Mutating a minibinder against a green algal glutaredoxin domain

The target, a glutaredoxin domain-containing protein from core chlorophytes: MHSLAFALQPRLLATCARSSVSRPACAHSRPAPSVPRPTSRLSVRAMSASGSKGGGDYVSMVNEKNSVNAVTVYSKTYCPYCAEVKSLFKKIGVEAKVLELDNIADGSSVQEALAQITGQRTVPQVFVGGQHVGGCDDTVAAYQGGKLKTLLEQAGVTVNL

The starting binder, 63 residues long: EEELIRLMKKAIRYMRKGGDPEEVESYYRYYARKARRMGRRSRRFRRYFRKMRRDYNRRYRRR

A model of the two together, with the target as the first chain:
Amino acid sequence: MHSLAFALQPRLLATCARSSVSRPACAHSRPAPSVPRPTSRLSVRAMSASGSKGGGDYVSMVNEKNSVNAVTVYSKTYCPYCAEVKSLFKKIGVEAKVLELDNIADGSSVQEALAQITGQRTVPQVFVGGQHVGGCDDTVAAYQGGKLKTLLEQAGVTVNL
Amino acid sequence: EEELIRLMKKAIRYMRKGGDPEEVESYYRYYARKARRMGRRSRRFRRYFRKMRRDYNRRYRRR
Repeated sequence: MHSLAFALQPRLLATCARSSVSRPACAHSRPAPSVPRPTSRLSVRAMSASGSKGGGDYVSMVNEKNSVNAVTVYSKTYCPYCAEVKSLFKKIGVEAKVLELDNIADGSSVQEALAQITGQRTVPQVFVGGQHVGGCDDTVAAYQGGKLKTLLEQAGVTVNL
Repeated sequence: EEELIRLMKKAIRYMRKGGDPEEVESYYRYYARKARRMGRRSRRFRRYFRKMRRDYNRRYRRR
């Protein structure tokens, strides 16, 4: 355990007094707001914030999906370039986790997170073993040059030929 | 060929919904390249591509 930034969470700290501290008056002087506030529960649920609800939700989600799946493909069902990438993985016998961004409600948010991570808004975007391979052309080039096989093997995937 | 036609039909539907012009142009270029490479081998594909081209020109082409 390190008291790095992470350790702060378990302490809940003491109270933050340090933050902006200007003491907003939590002292509303009047305890009128003795009402238990949902606000506190959302933002201070450290487990949630540290787990999944904190800022950067979509960036964290994308990073997590890329790390837990050996191959992740971000796709749209109507995109012919995405279809080529999916066909490539099918041809070599690799099961890829495909997210069809046009079919999920937060697909545009996921695509924006991908742009933050990769610098590219386009689909497809392919990750192998947590490493960004690129789009369709990059993935095909990696396959033809043998890099895709190497990345797959490093991620623990057996390539079927 | 059938899958390529199915994908092109989906792209046509996306164009009709008012899809993003950059994406639509990219998809149109993809299918135009495929149409040239196929030549006369697939008249069915070329028929659908001509339909896509007309829809694209009507909806997204600069005047």

The site comprised target loop residues K76, T77, Y78 and C79 and helical residues P80, Y81, A83 and E84. Binder helix 1 rested K10 and Y14 against target Y78. Helix 2 laid Y27, Y30 and Y31 over the stretch around target P80, flanked by salt bridges from binder E23 to target K76 and binder K34 to target E84.

All structures and binding effects here were computed, so experiments might disagree. Each mutant was made from, and compared with, the best binder so far, called the parent.

The model said Y14N+Y27V+Y31A+K34Y greatly weakened the interface, and it found no reliable pose. Three tyrosines covering the target's Y78 to Y81 became smaller residues, and the charge pairing with target E84 disappeared. Lost surface coverage was a likely cause, though no single mutation could be blamed.

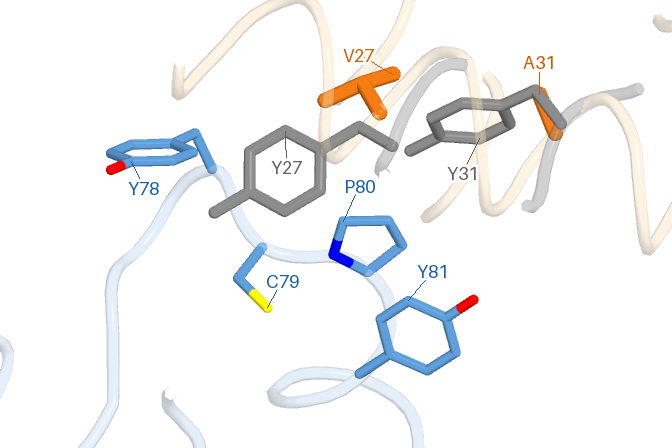
Y27V and Y31A near target Y78, C79, P80 and Y81, with old side chains gray, new ones orange and target residues blue. Dashes in these pictures mark polar contacts in a single prediction; the discussion ignores those that don't recur across predictions.

With K10W+E23Y, predicted binding was sharply diminished, and the binder's placement became uncertain. K10 had lain along target Y78, and E23 had paired with target K76. Bulky aromatics may have fitted poorly there, and tyrosine could not supply the negative charge.

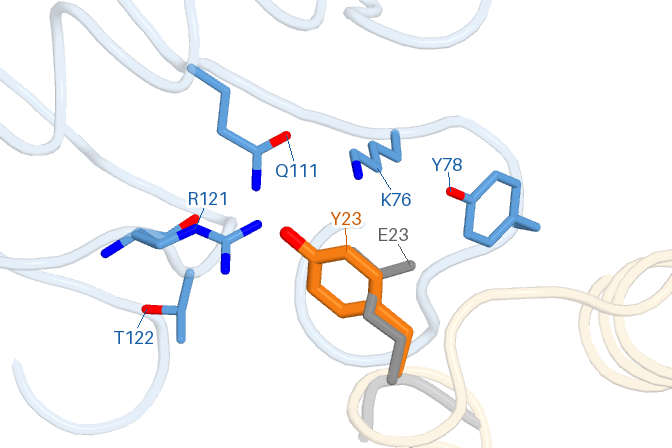
E23Y, overlaid on the parent's pose, with target K76, Y78, Q111, R121 and T122.

The Y30K mutant was expected to bind far less tightly than the parent and had no convincing pose. Y30 had done two jobs, packing against target P80, Y81 and E84 while hydrogen bonding to E84. Lysine could in principle pair with that glutamate, but a flexible chain was apparently no substitute for the ring.

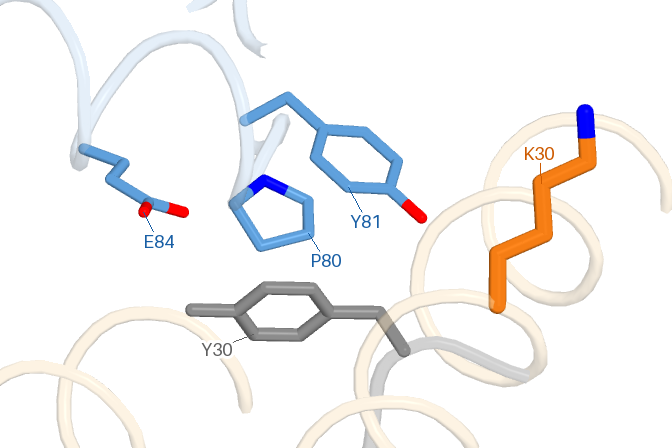
Y30K beside target P80, Y81 and E84.

Basically, L7M+Y14L+E23R+Y31F pushed predicted binding far downward, leaving no trustworthy pose. L7 had only grazed the target, and F31 retained a ring where tyrosine had met target P80. Likelier culprits were Y14L, which took a ring away from target Y78, and E23R, which reversed the charge facing target K76.

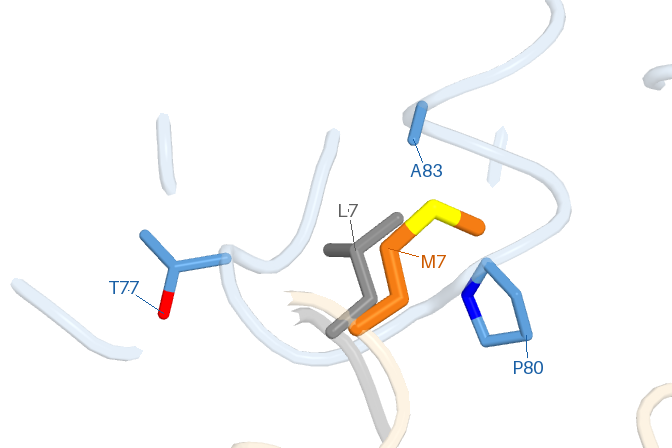
L7M, overlaid on the parent's pose, with target T77, P80 and A83.

The sequence containing L7Q+S26G+Y30F+Y31L bound much more loosely in the model, which could not place it reliably. Y30F removed the hydroxyl available to target E84, and Y31L removed a ring from target P80. S26 had made a backbone hydrogen bond with target Y81, and glycine may have loosened the helix there.

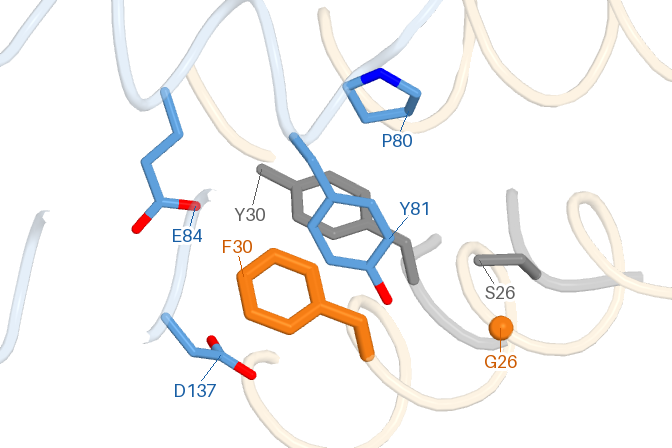
Y30F and S26G with target P80, Y81, E84 and D137.

The model said L7N+A11S strengthened the interface, and this became the parent. A11 had only brushed target Y78, whereas S11 hydrogen bonded to its backbone. N7 stayed peripheral, lightly touching target Y78 and A83. A small hydroxyl reaching the target's main chain was the natural explanation, although the two mutations were never separated.

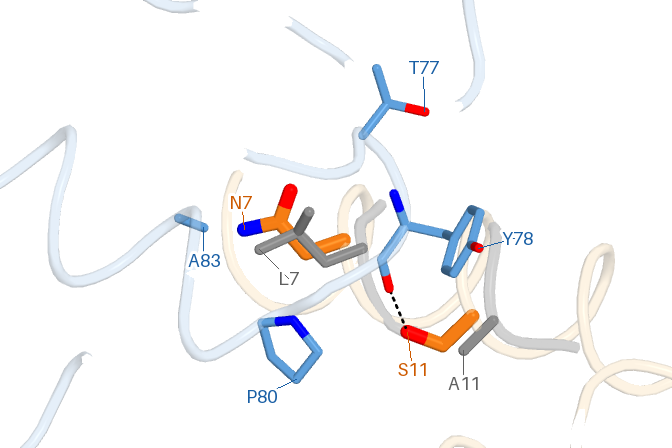
L7N and A11S with target T77, Y78, P80 and A83.

For E3M+E23F+S26Q+K34R, computed binding was heavily diminished, with no dependable pose. E3 had made no lasting contact, and K34R kept the positive charge facing target E84. Suspicion fell more on losing the acid opposite target K76 and on enlarging residue 26 beside target Y81.

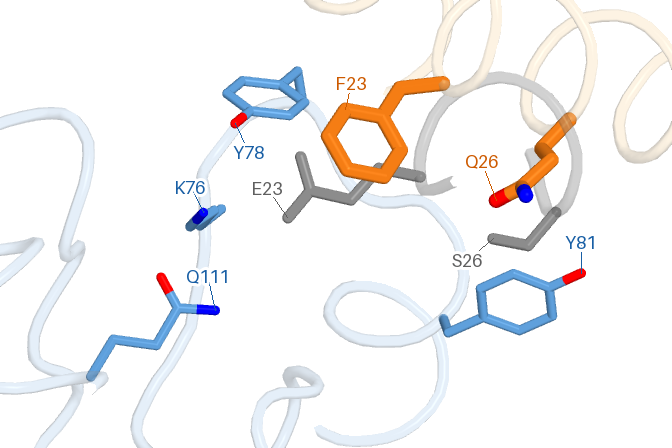
E23F and S26Q with target K76, Y78, Y81 and Q111.

The E1Q mutant was predicted to bind more tightly than the parent and replaced it. It removed a negative charge at the binder's N-terminus, but neither residue held a steady contact with the target, so the contacts did not explain the gain.

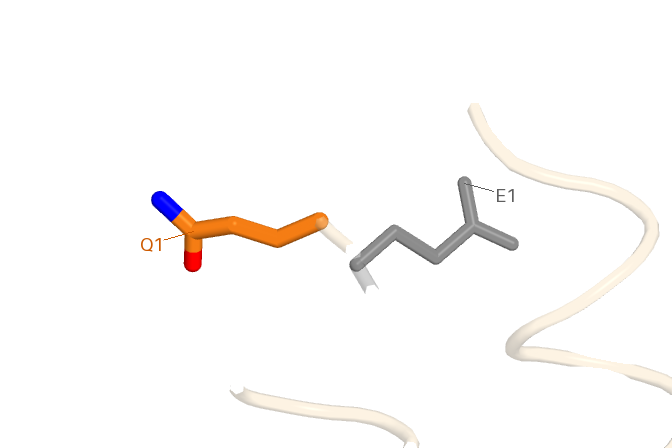
E1Q, with no target residue close enough to draw.

N7Y+Y30W sent modelled binding steeply downward. Y7 packed against target T77 and A83, where asparagine had just skimmed A83. W30 still covered target P80 and Y81 and hydrogen bonded to E84, but no longer packed against that glutamate. The two larger rings may have seated the binder less well, despite the added contact.

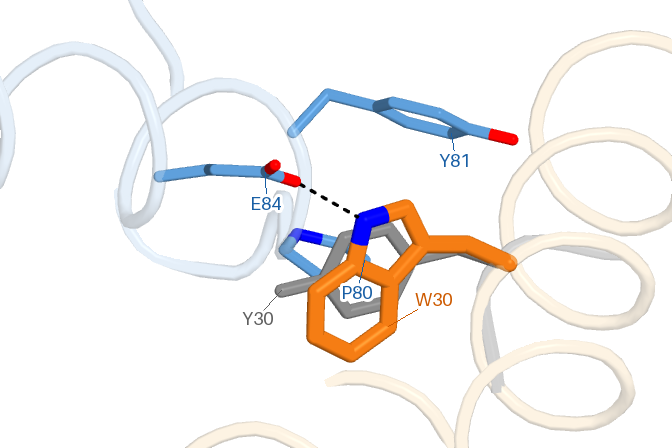
Y30W with target P80, Y81 and E84, the parent overlaid on the new pose.

The sequence with K10R+E23Q+Y31L+R33H was computed to bind far more loosely, and its pose was unresolved. Q23 kept glutamate's shape but lacked the charge for target K76, while L31 offered target P80 no flat ring. Either could have mattered, as could changing K10 beside target Y78 or R33 at the edge of target Y81.

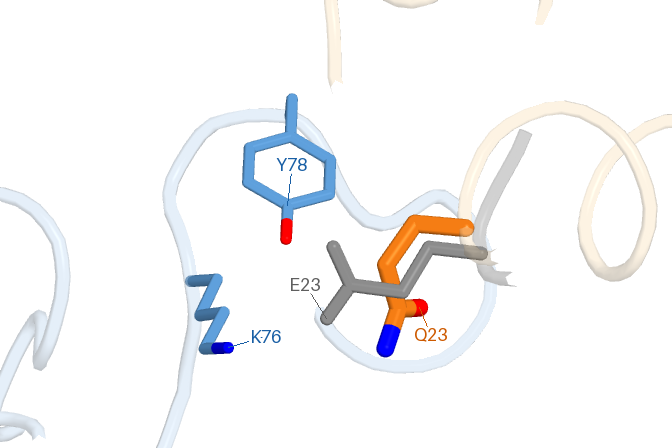
E23Q with target K76 and Y78.

According to the model, N7K+E23D+S26H+Y30L severely weakened the interface, and no credible pose emerged. Aspartate kept the charge for target K76 but shortened its reach, and histidine added bulk near target Y81. Y30L gave up both ring and hydroxyl, perhaps enough on its own given Y30K.

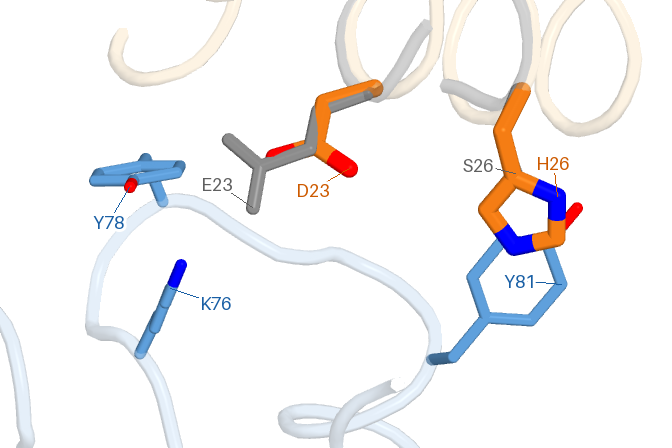
E23D and S26H, overlaid on the parent's pose, with target K76, Y78 and Y81.

With Y14M, predicted binding was greatly diminished. Methionine still lay against target Y78, as tyrosine had, so merely touching that residue was not enough. The shape and rigidity of tyrosine, or its hydroxyl, presumably suited the spot better.

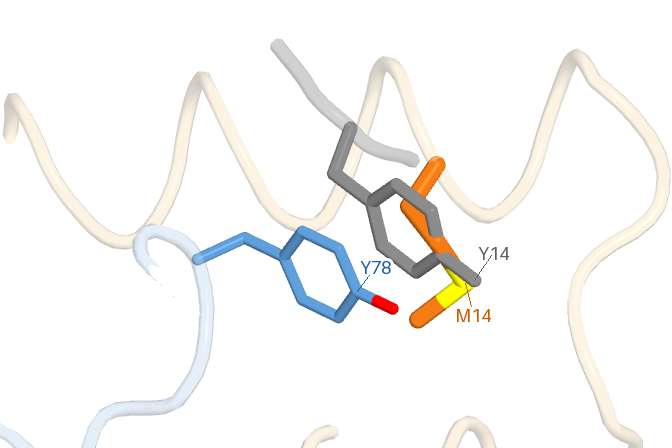
Y14M against target Y78.

The M8Q+I12H+M38L mutant was expected to bind more tightly than the parent, and all three mutations were carried forward. None of these positions contacted the target steadily, before or after. Helix 1 became more polar, which might have affected the binder's own fold, but the interface offered no explanation.

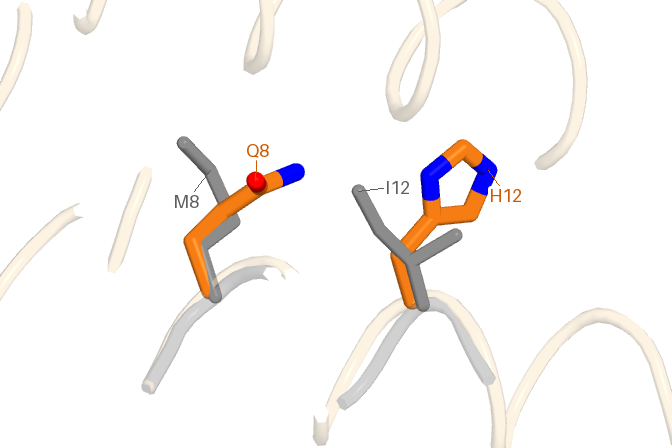
M8Q and I12H, with no target residue near enough to show.

Y30A drove predicted binding far downward, and the model lost track of the pose. Alanine suits a helix, but its methyl could neither cover target P80 and Y81 nor hydrogen bond to E84. Together with Y30K, this pointed to the tyrosine side chain as an anchor.

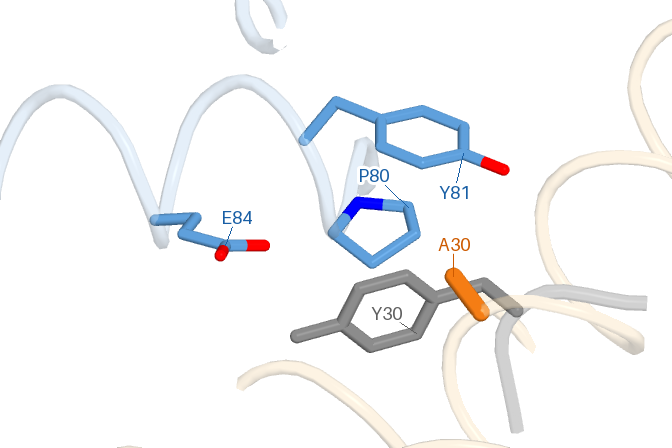
Y30A with target P80, Y81 and E84.

The sequence carrying Y27M+Y30L bound much more loosely in the prediction, without a settled pose. Y27 had spanned target Y78, C79, P80 and Y81, with Y30 continuing the cover to E84. Hydrophobic character alone apparently could not replace this pair of rings, though the cost of Y27M itself remained unknown.

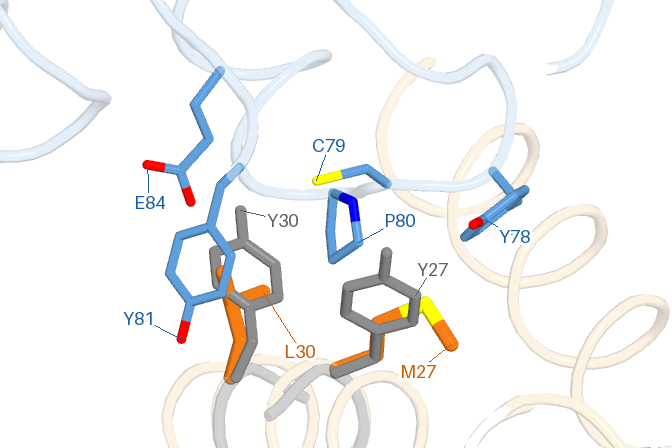
Y27M and Y30L with target Y78, C79, P80, Y81 and E84.

The model said R37Q left the interface about as strong as before, and the parent stayed. Neither side chain had a lasting target contact. A hydrogen bond that binder R33 made to target Y81 in the parent disappeared, suggesting that this bond contributed little.

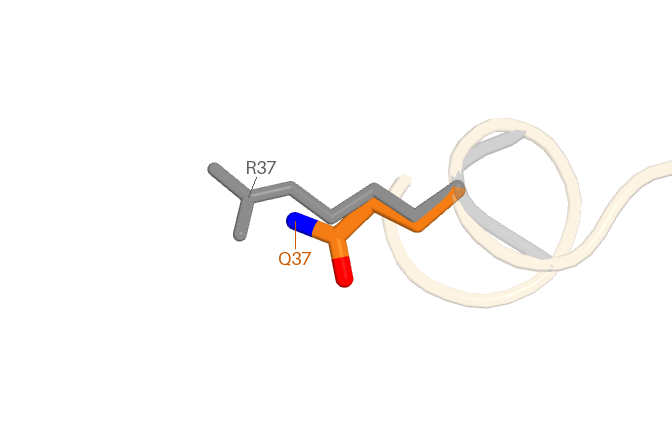
R37Q, with no target residue within drawing distance.

With Y31F+R46Q+R59L+R63Q, predicted binding was enhanced, giving a new parent. F31 sat against target P80 just as tyrosine had, so the hydroxyl seemed dispensable, consistent with proline favoring an aromatic face. The other mutations removed positive charges from helix 3 and the tail, away from the target. No mutation could be credited individually.

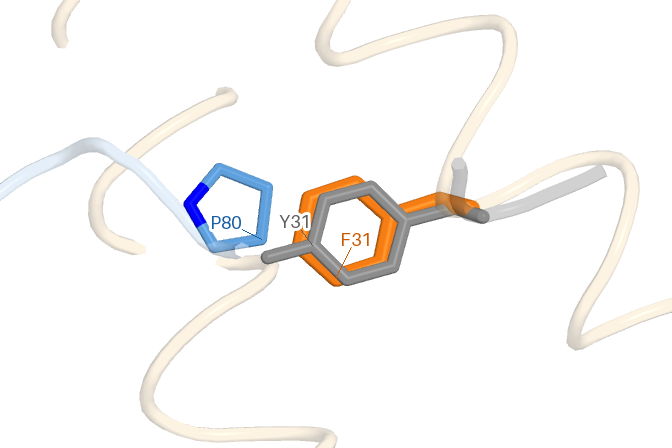
Y31F against target P80.

The E3I+K10R+Y30W+K34E mutant was expected to bind less tightly than the parent, and its pose shifted. E34 lost the salt bridge to target E84, plausibly through charge repulsion, while W30 kept tyrosine's contacts. R10 reached target T77 as well as Y78, I3 grazed target K90, and binder N7 gained hydrogen bonds to the backbone of target T77 and C79. These additions did not make up the difference.

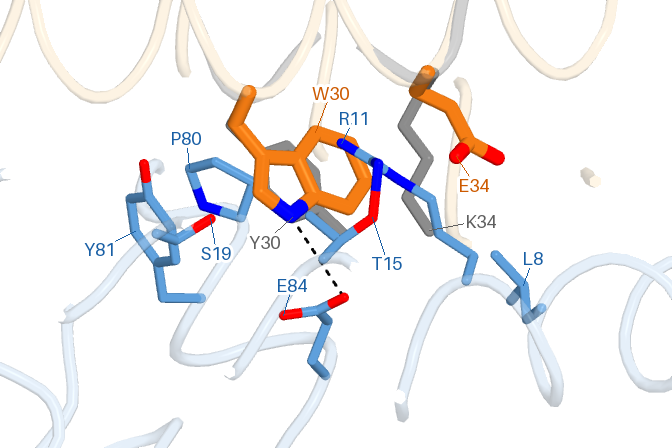
Y30W and K34E with target residues including P80, Y81 and E84, the parent overlaid on the new pose.

S11M+Y14W+F31L+R33H pushed computed binding a long way downward and moved the binder. M11 traded the hydrogen bond to the backbone of target Y78 for packing. W14 and L31 still met target Y78 and P80, respectively, but H33 left target Y81 for target R11. Binder N7 settled against target A83, and binder K34 lost its salt bridge with target E84. Extra bulk around target Y78 may have displaced the helices.

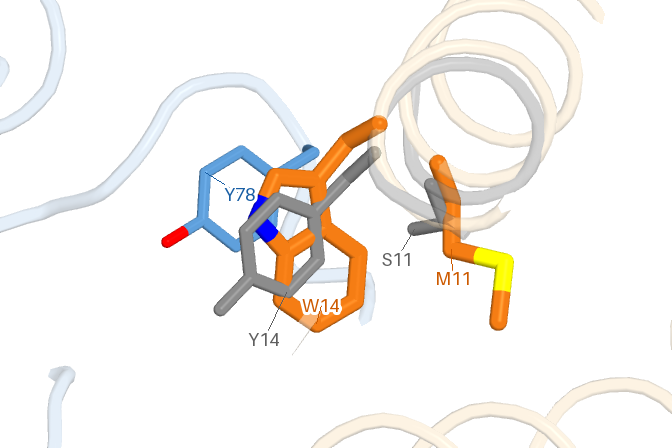
S11M and Y14W with target Y78, the parent overlaid on the new pose.

The best design overall carried E1Q+L7N+M8Q+A11S+I12H+Y31F+M38L+R46Q+R59L+R63Q. It was predicted to bind far better than the start, with a confidently modelled interface.

Its sequence: QEELIRNQKKSHRYMRKGGDPEEVESYYRYFARKARRLGRRSRRFQRYFRKMRRDYNRLYRRQ

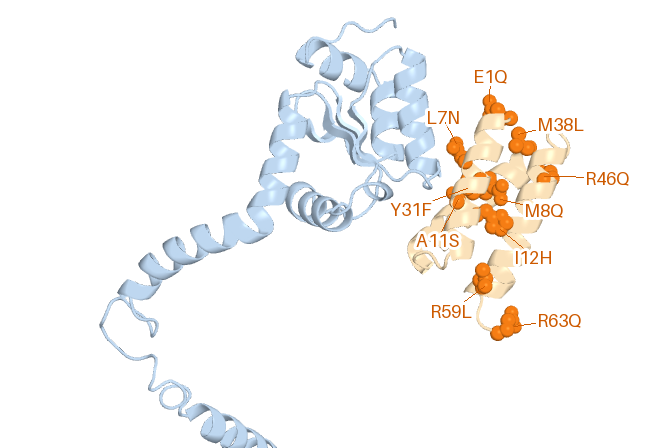
The final complex, with the target pale blue, the binder pale orange and side chains that differ from the start as orange spheres.

For this target, the predictions favored aromatic rings over its Y78 to Y81 stretch. The firmest evidence was for tyrosine at binder positions 14, against target Y78, and 30, covering target P80 and Y81 and hydrogen bonding to E84. Single substitutions at either were very costly, and no mutant with tryptophan there improved. Binder Y27 bridged the whole stretch but was only changed alongside other residues. Position 31 accepted phenylalanine or tyrosine against target P80, whereas every mutant with leucine or alanine there fared badly.

Around those rings, the favored design had small serines at binder positions 11 and 26, hydrogen bonding to target Y78 and Y81, and K10 lying along target Y78. It also kept complementary charges, with binder E23 facing target K76 and binder K34 facing target E84, though these preferences rested on combined mutations. The predictions argued against replacing the rings with aliphatic side chains, enlarging the serines, or removing or reversing those charges. Some gains came from positions away from the target, and extra contacts alone did not guarantee better predicted binding.